# Nanobody designs against gamma-glutamylcyclotransferase

Target, gamma-glutamylcyclotransferase from a Bacillota bacterium: MLRKYYLAYGSNLNLEQMKKRCHSFKVIDTINLQGYRLVYKGSEDNYAYLTIEKCENSYVPLALFSISLFDTIALDNYEGYPFFYSKKYFTVDIEGKEKDAFLYVMNNDNDYHIPLDEYVEICKKGYKDFNFDEAILDKAYSDTCKNIKKLELKR

Starting nanobody (numbered sequentially along the chain): QVQLVESGGGLVQAGGSLRLSCVVSGSTFPFLNMGWYRQAPGKQRELVAAIYFYGGTNYVDSVKGRFTISKDNAKKTVYLQMNSLKPEDTADYFCNLKSRLYPGEEVWGQGTQVTVSS

The predicted pose of the binder on its target:
Amino acid sequence: MLRKYYLAYGSNLNLEQMKKRCHSFKVIDTINLQGYRLVYKGSEDNYAYLTIEKCENSYVPLALFSISLFDTIALDNYEGYPFFYSKKYFTVDIEGKEKDAFLYVMNNDNDYHIPLDEYVEICKKGYKDFNFDEAILDKAYSDTCKNIKKLELKR
Amino acid sequence: QVQLVESGGGLVQAGGSLRLSCVVSGSTFPFLNMGWYRQAPGKQRELVAAIYFYGGTNYVDSVKGRFTISKDNAKKTVYLQMNSLKPEDTADYFCNLKSRLYPGEEVWGQGTQVTVSS
Repeated sequence: MLRKYYLAYGSNLNLEQMKKRCHSFKVIDTINLQGYRLVYKGSEDNYAYLTIEKCENSYVPLALFSISLFDTIALDNYEGYPFFYSKKYFTVDIEGKEKDAFLYVMNNDNDYHIPLDEYVEICKKGYKDFNFDEAILDKAYSDTCKNIKKLELKR
Repeated sequence: QVQLVESGGGLVQAGGSLRLSCVVSGSTFPFLNMGWYRQAPGKQRELVAAIYFYGGTNYVDSVKGRFTISKDNAKKTVYLQMNSLKPEDTADYFCNLKSRLYPGEEVWGQGTQVTVSS
């Protein structure tokens, strides 16, 4: 069976929910993606979701999943691919072999917005599941707020 | 917990219009994929139109160009605008909600009848 390698940074870190979205996944590793930060973007407040963007001296912790082709289709539907999120590919090392892995990155037509509190809590549970530093997720929220303020002041 | 209330059905002459409404309760509206289904007597329930969390839409071929699904985020309401109605559009119409935030959560309405007279 063909396997795909998926890098998660948001709500799919929540293993309880990931089990409901994907029937045949395995946790392979965790990786830090250097040169990126987490932010929230969307169409309006409460309609905002995590994405990544380039940012020097920052990193995003990722979980690496092995998933089936069928699970890839389920995730694509969940993420609204390719209309809401696109895929970005990275080379990862799995047992000494280089493999392509993908993550979802939000398309450029969305602005910084405040997410729904329930969404943030689901992502925090995912951080706990992987023992990731929750301060990184708190910074994503505060960085989003700073960028909203910047845009308001320019007007 | 998500709940919904449908309205807007009724009797209309062929060529007429109706607008169905599905008012949704709960804070998770931004994370819902939503749709309208219909069921005519003796037939299976079929998808009519869907609207996804990101705003994309999908329609069954028989209603393309006549029906429009839309949503109002502030009112937490999904609409089905039905124009150029035909007798074959006669059915019970059901709103369906699927949660992206709580996988496995699905809610159906009790239905609203649309009758199109010739």

All structures and binding outcomes here were predicted by computation rather than measured.

## The CDR1 and CDR3 loops

The first design gave the nanobody arginine in place of Thr28 in CDR1 and aspartate in place of Pro103 in CDR3. This was a large predicted loss for binding against the starting nanobody, which remained the baseline. Thr28 had only grazed the target's Leu116 and Glu118, while Pro103 had rested against its Gln17 and Lys20. Losing proline may have loosened CDR3, but the variant could not be placed reliably, and neither mutation was isolated.

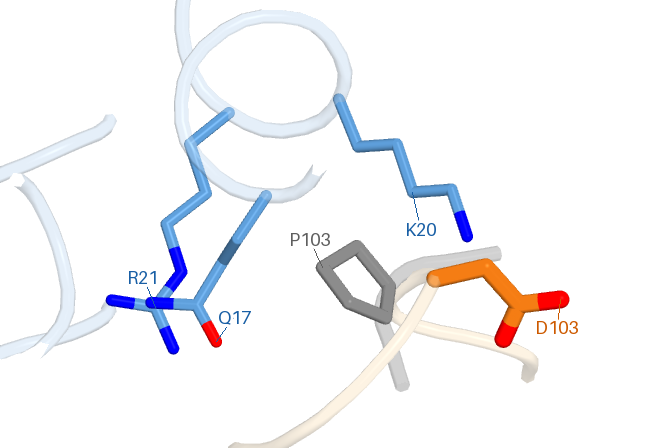
Aspartate (orange) in place of Pro103 (gray), with the target's Gln17, Lys20 and Arg21 (blue). Dashes in these pictures mark polar contacts in a single prediction; the description keeps to bonds found in a majority of the models.

With serine in place of Pro30 in CDR1, the modeled complex suggested essentially unchanged binding. Like proline, serine lay against the target's Asn46 and Tyr47 and kept a backbone hydrogen bond to its Tyr49. It added a hydrogen bond to the Asn46 backbone, while the binder's Arg100 traded one with the target's Arg21 for one with its Tyr78. The mutation was not kept.

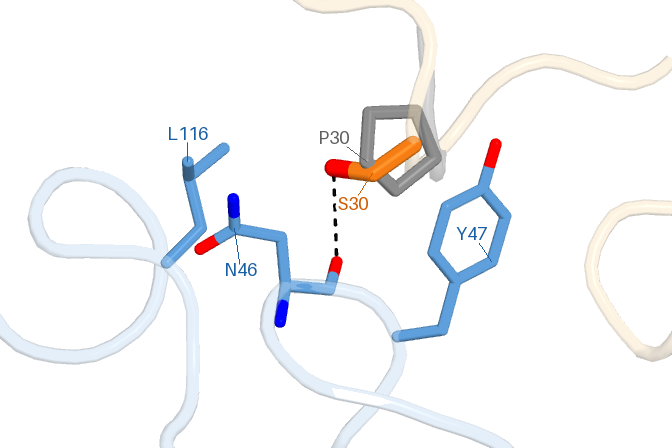
Serine in place of Pro30, with the target's Asn46, Tyr47 and Leu116.

## CDR2 and the neighboring loops

All told, the design with isoleucine in place of Thr28 and arginine in place of Phe53 was predicted to bind far more weakly than the baseline. Phe53, in CDR2, had nestled against the target's Tyr49, Glu79 and Phe84. No dependable pose emerged, but a flexible, charged side chain may have suited those aromatic neighbors poorly, even with a glutamate nearby.

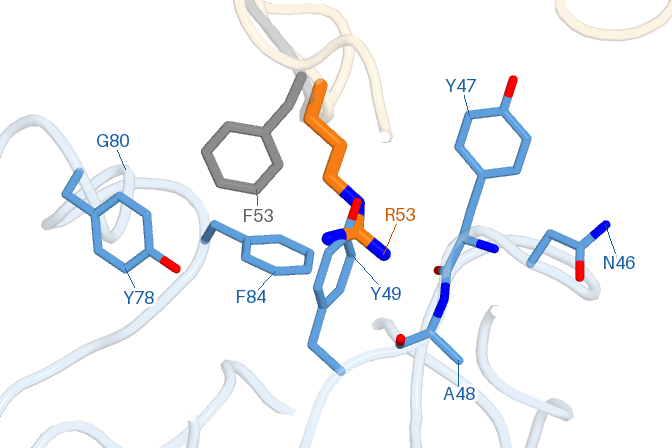
Arginine in place of Phe53, overlaid on the baseline pose, with the target's Tyr49, Tyr78 and Phe84.

The next design combined leucine in place of Thr28, isoleucine in place of Phe53 and glycine in place of Leu101. We read the prediction as a large loss for binding. The binder gave up both the ring at 53 and the CDR3 leucine that had touched the target's Tyr119 and Ile122. Lost hydrophobic contact was a plausible cause, although the new arrangement was uncertain.

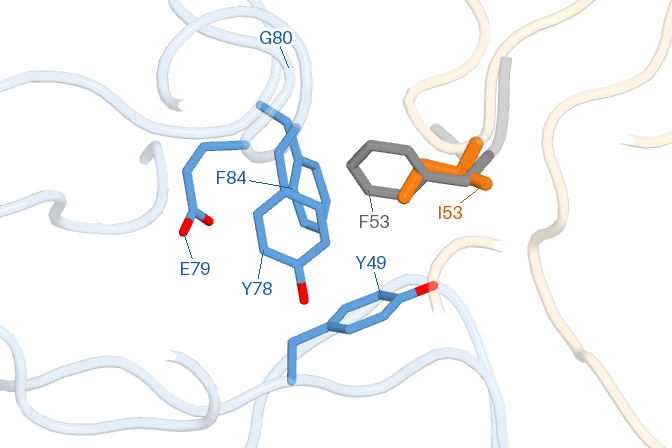
Isoleucine in place of Phe53, overlaid on the baseline pose, with the target's Tyr49, Glu79 and Phe84.

Modeling suggested that asparagine in place of Tyr54, with isoleucine in place of Arg100, loosened binding relative to the baseline. Tyr54, in CDR2, had covered the target's Gly80, Phe83 and Phe84. Arg100, in CDR3, had leaned on the target's Tyr78 and hydrogen-bonded to its backbone. The new contacts were unresolved, but asparagine offers less surface than tyrosine, and isoleucine's side chain cannot donate a hydrogen bond.

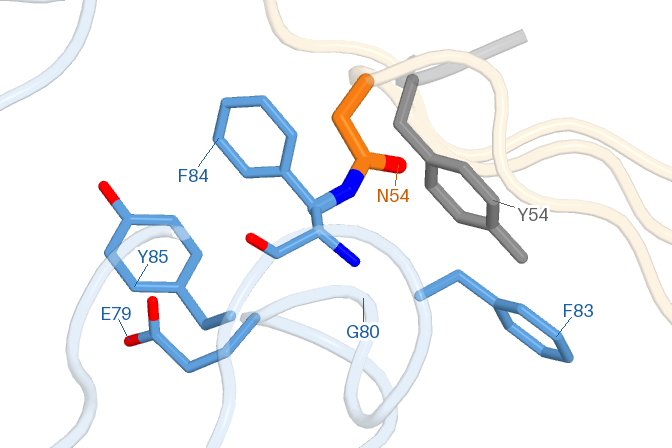
Asparagine in place of Tyr54, with the target's Gly80, Phe83 and Phe84.

## Around the target's Tyr78, Glu118 and Tyr119

Overall, the design with glutamate in place of Arg100 and histidine in place of Tyr102 was expected to bind much more weakly. It had no clear position on the target. In the baseline, Tyr102 had hydrogen-bonded to the target's Glu118, which the shorter histidine might not reach. Glutamate also replaced a donor with a negative charge near the target's Tyr78 backbone and Glu79, probably a poor match.

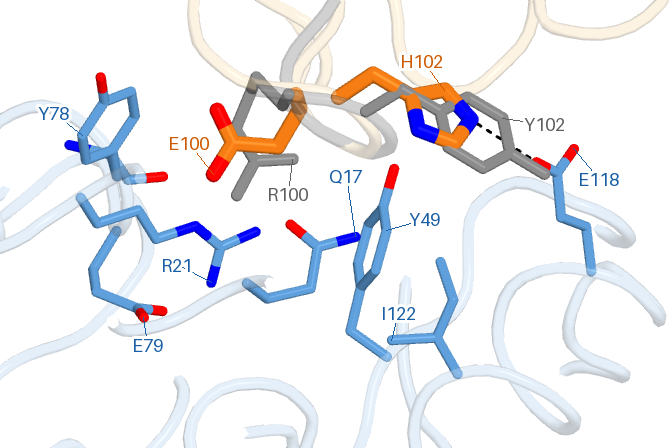
Glutamate in place of Arg100 and histidine in place of Tyr102, with the target's Tyr78, Glu79 and Glu118.

Serine in place of Pro30, paired with tryptophan in place of Leu101, amounted to a predicted loss for binding. Because the serine alone had been neutral, tryptophan was the likelier cause. Its bulk may not have fitted where leucine met the target's Tyr119 and Ile122, though no trustworthy pose confirmed this.

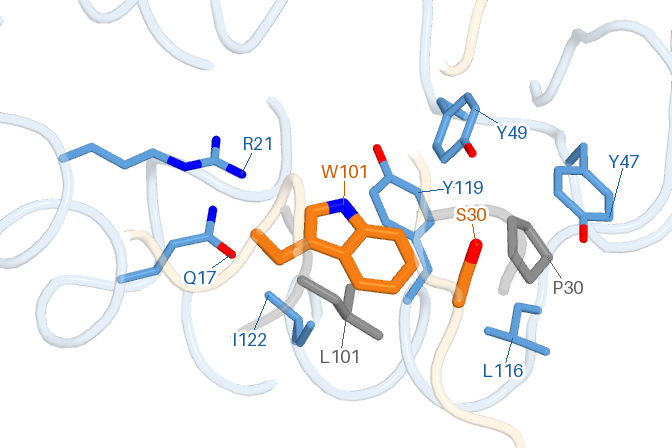
Tryptophan in place of Leu101 and serine in place of Pro30, with the target's Tyr47, Tyr119 and Ile122.

With proline in place of both Ser27 and Arg100, the model pointed to far looser binding than the baseline. Ser27, in CDR1, had hydrogen-bonded to the target's Glu118, and Arg100 to its Tyr78 backbone. Proline can donate neither bond and restricts loop shape, which may explain why the variant found no convincing fit.

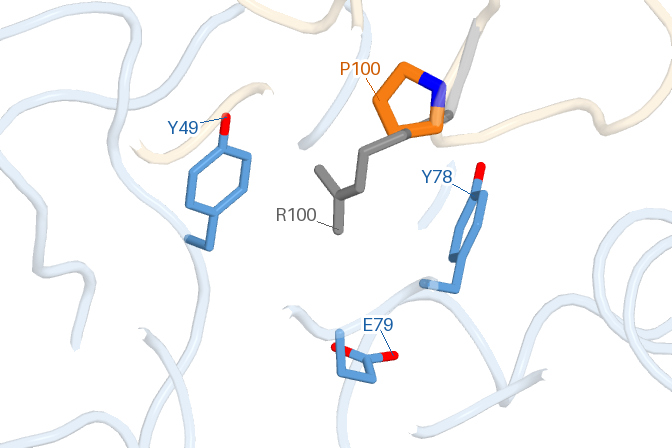
Proline in place of Arg100, with the target's Tyr49, Tyr78 and Glu79.

Another design carried alanine in place of Pro30, threonine in place of Phe31 and phenylalanine in place of Tyr102. On balance, it was predicted to bind more weakly. Threonine could hardly fill the space Phe31 had occupied against the target's Tyr49, Leu116 and Tyr119, and phenylalanine lacked a hydroxyl for its Glu118. With the pose in doubt, these remained possible causes only.

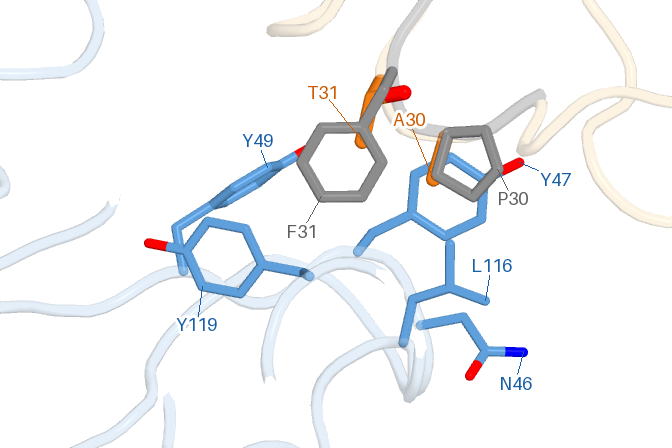
Alanine in place of Pro30 and threonine in place of Phe31, overlaid on the baseline pose, with the target's Tyr47, Tyr49, Leu116 and Tyr119.

## The target's Tyr49 and Phe84

Leucine in place of Phe29, tyrosine in place of Phe31 and asparagine in place of Phe53 together made a large computed loss for binding. Phe29 had merely brushed the target's Tyr47, whereas the other two rings had both pressed against its Tyr49. Added polarity there may have been costly, but the complex was too uncertain to tell.

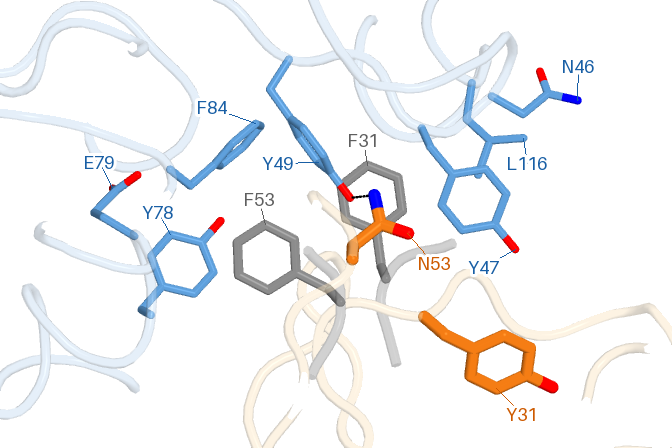
Asparagine in place of Phe53 and tyrosine in place of Phe31, with the target's Tyr49, Phe84 and Leu116.

The model suggested that histidine in place of Phe53, on its own, loosened binding greatly. This mutation was enough to leave the nanobody without a credible pose. The site formed by the target's Tyr49, Glu79 and Phe84 apparently needed a larger or less polar ring than histidine's.

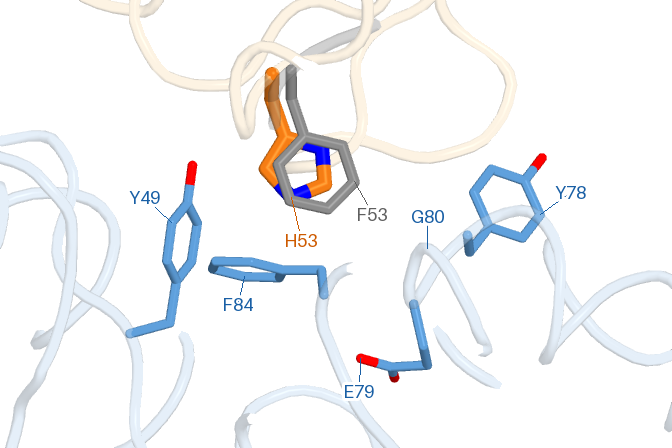
Histidine in place of Phe53, with the target's Tyr49, Glu79 and Phe84.

All told, the design with tryptophan in place of Phe53 was predicted to bind far more strongly, and it became the baseline. Tryptophan kept the contacts with the target's Tyr49, Glu79 and Phe84, reached its Tyr85 and hydrogen-bonded to its Tyr78 backbone. Elsewhere, the binder's Arg100 gained a salt bridge to the target's Glu79, while Tyr54 lost touch with the target's Phe83. The broad indole probably filled the site better while also supplying a donor.

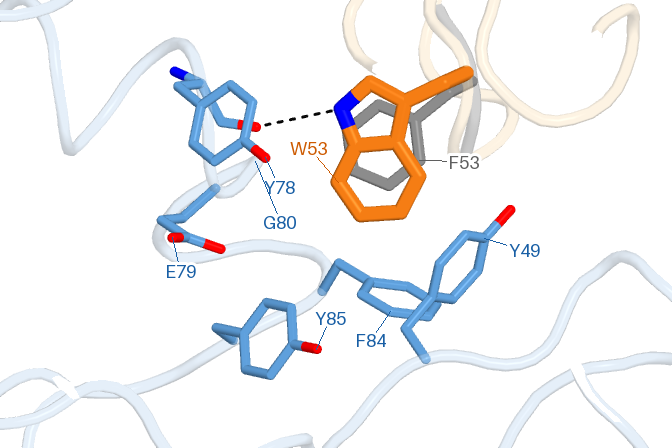
Tryptophan in place of Phe53, with the target's Tyr49, Tyr78, Glu79, Phe84 and Tyr85.

## CDR1 along the target's Tyr47 and Leu116

We read methionine in place of Phe29 as a predicted loss for binding against the new baseline. Phenylalanine had lightly touched the target's Tyr47, and methionine made no lasting contact. Tyr54 regained the target's Phe83, but the binder's Pro30, Phe31 and Tyr102 lost contacts with the target's Asn46, Tyr49 and Glu118, respectively. The effect may therefore have been indirect, and the baseline stood.

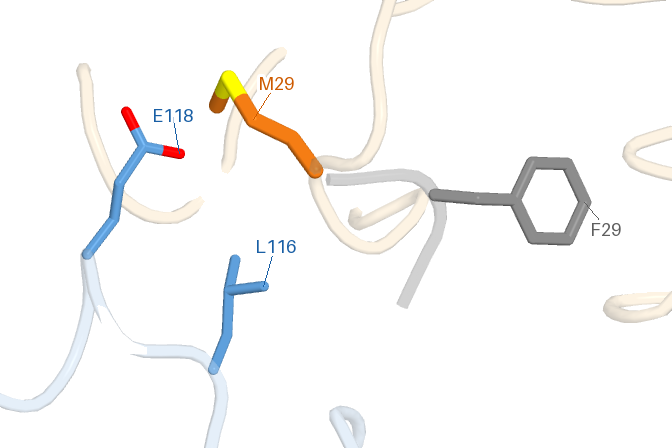
Methionine in place of Phe29, with the old binder overlaid on the new pose and the target's Leu116 and Glu118.

The next design combined methionine in place of Phe29, alanine in place of Pro30 and glutamate in place of Asn58. The modeled complex suggested tighter binding, and all three mutations joined the baseline. The Met29 backbone now hydrogen-bonded to the target's Tyr47. Ala30 kept proline's contacts with the target's Tyr47 and Tyr49 but not Asn46, and Thr28 settled against the target's Leu116. Position 58, in CDR2, had no stable contact before or after. Removing proline may have let CDR1 accommodate methionine, but no single mutation could be credited.

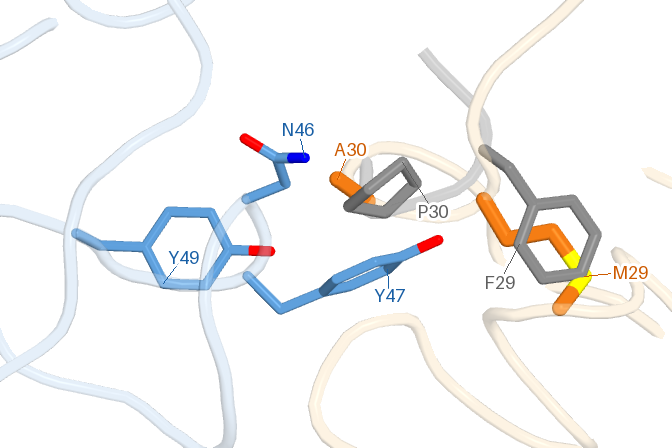
Alanine in place of Pro30 and methionine in place of Phe29, with the target's Asn46, Tyr47 and Tyr49.

Taken together, isoleucine in place of Thr28, tyrosine in place of Phe31 and phenylalanine in place of Tyr102 gave much weaker predicted binding. Ile28 still met the target's Leu116, and Tyr31 exchanged the target's Glu118 for its Tyr49. Phe102 left the target's Lys20 and only skimmed its Gln17. With hydrogen bonds also regained elsewhere, the contacts did not explain so large a drop.

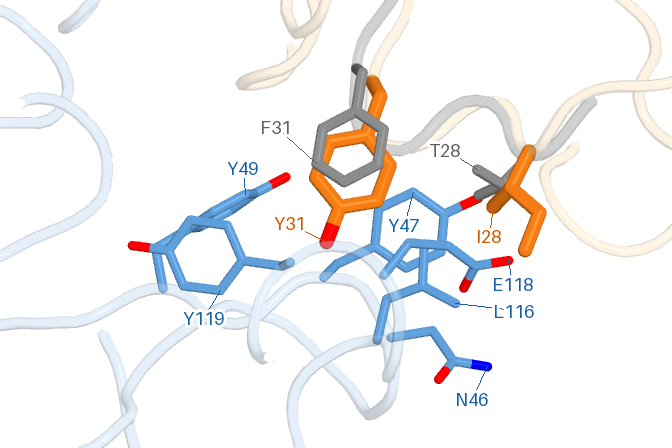
Tyrosine in place of Phe31 and isoleucine in place of Thr28, with the target's Tyr49, Leu116, Glu118 and Tyr119.

## CDR3 at the target's Tyr78 and Glu79

Leucine in place of Arg100, with tyrosine in place of Pro103, was a large predicted loss for binding. Arg100 had hydrogen-bonded to the target's Tyr78 backbone and paired with its Glu79, while Pro103 had sat against its Lys20. The variant's placement was unreliable. Leucine's lack of charge and of a side-chain donor could have been responsible, as could tyrosine's bulk.

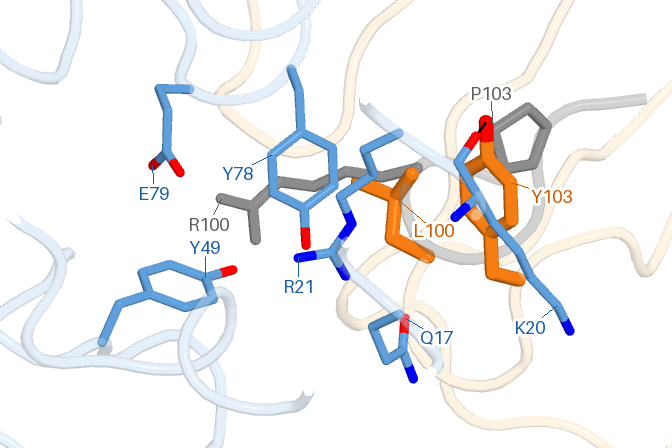
Leucine in place of Arg100 and tyrosine in place of Pro103, with the target's Lys20, Tyr78 and Glu79.

With aspartate in place of Ser99 and lysine in place of Arg100, the modeled complex suggested tighter binding than the baseline, and both mutations were kept. Lysine preserved the packing on the target's Tyr78 and the hydrogen bond to its backbone, though not the salt bridge to Glu79. Position 99 had no consistent target contact in either form. The contacts did not account for the gain, and neither mutation was tested alone.

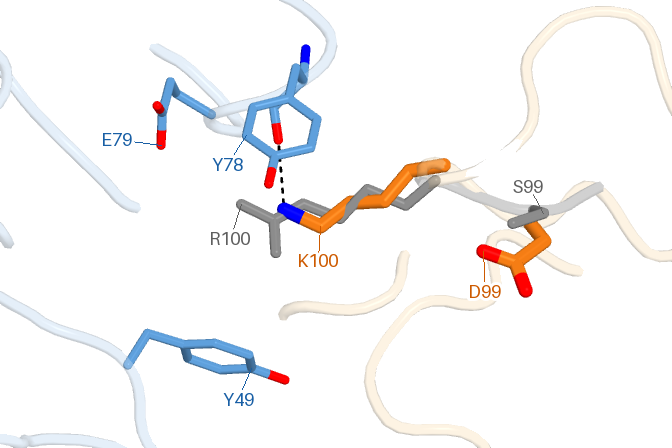
Lysine in place of Arg100 and aspartate in place of Ser99, with the target's Tyr49, Tyr78 and Glu79.

## The whole interface

The best design carried Met29, Ala30, Trp53, Glu58, Asp99 and Lys100. Its interface was modeled with confidence, and it was predicted to bind far more strongly than the starting nanobody.

Final sequence: QVQLVESGGGLVQAGGSLRLSCVVSGSTMAFLNMGWYRQAPGKQRELVAAIYWYGGTEYVDSVKGRFTISKDNAKKTVYLQMNSLKPEDTADYFCNLKDKLYPGEEVWGQGTQVTVSS

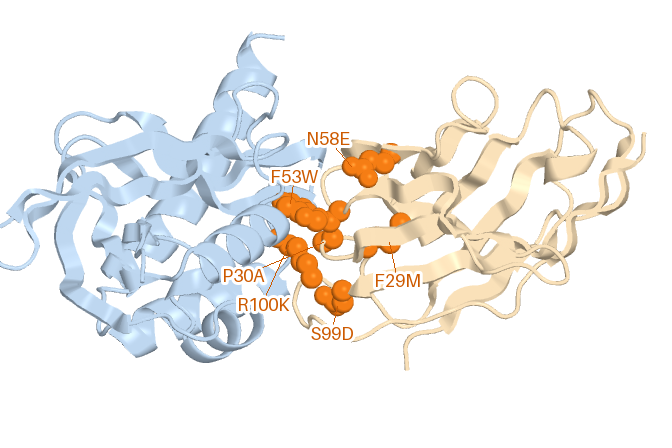
The final complex, with the target in pale blue, the binder in pale orange and the mutated side chains as orange spheres.

The predictions most clearly favored a large aromatic side chain at binder position 53, against the target's Tyr49, Glu79 and Phe84. Tryptophan far outdid phenylalanine, although its contacts with the target's Tyr85 and Tyr78 did not persist in the final model. At position 100, they favored a long, positively charged donor for the target's Tyr78 backbone, either lysine or arginine, though that position was never varied alone.

In CDR1, the backbone bond from position 30 to the target's Tyr49 survived with proline, serine or alanine. Methionine at 29 was favored only alongside Ala30 and Glu58. The best design also kept Phe31 against the target's Leu116 and Tyr119, Tyr54 against its Phe83 and Phe84, Leu101 against its Ile122, and Tyr102 and Pro103 against its Lys20. The framework's Asn73 supplied a hydrogen bond to the target's Glu44.

The predictions argued against histidine at 53. On the less direct evidence of combined mutations, they also disfavored nonaromatic residues at 53 or 54, threonine or tyrosine at 31, glycine or tryptophan at 101, replacements at 102 or 103, and acidic, aliphatic or proline residues at 100.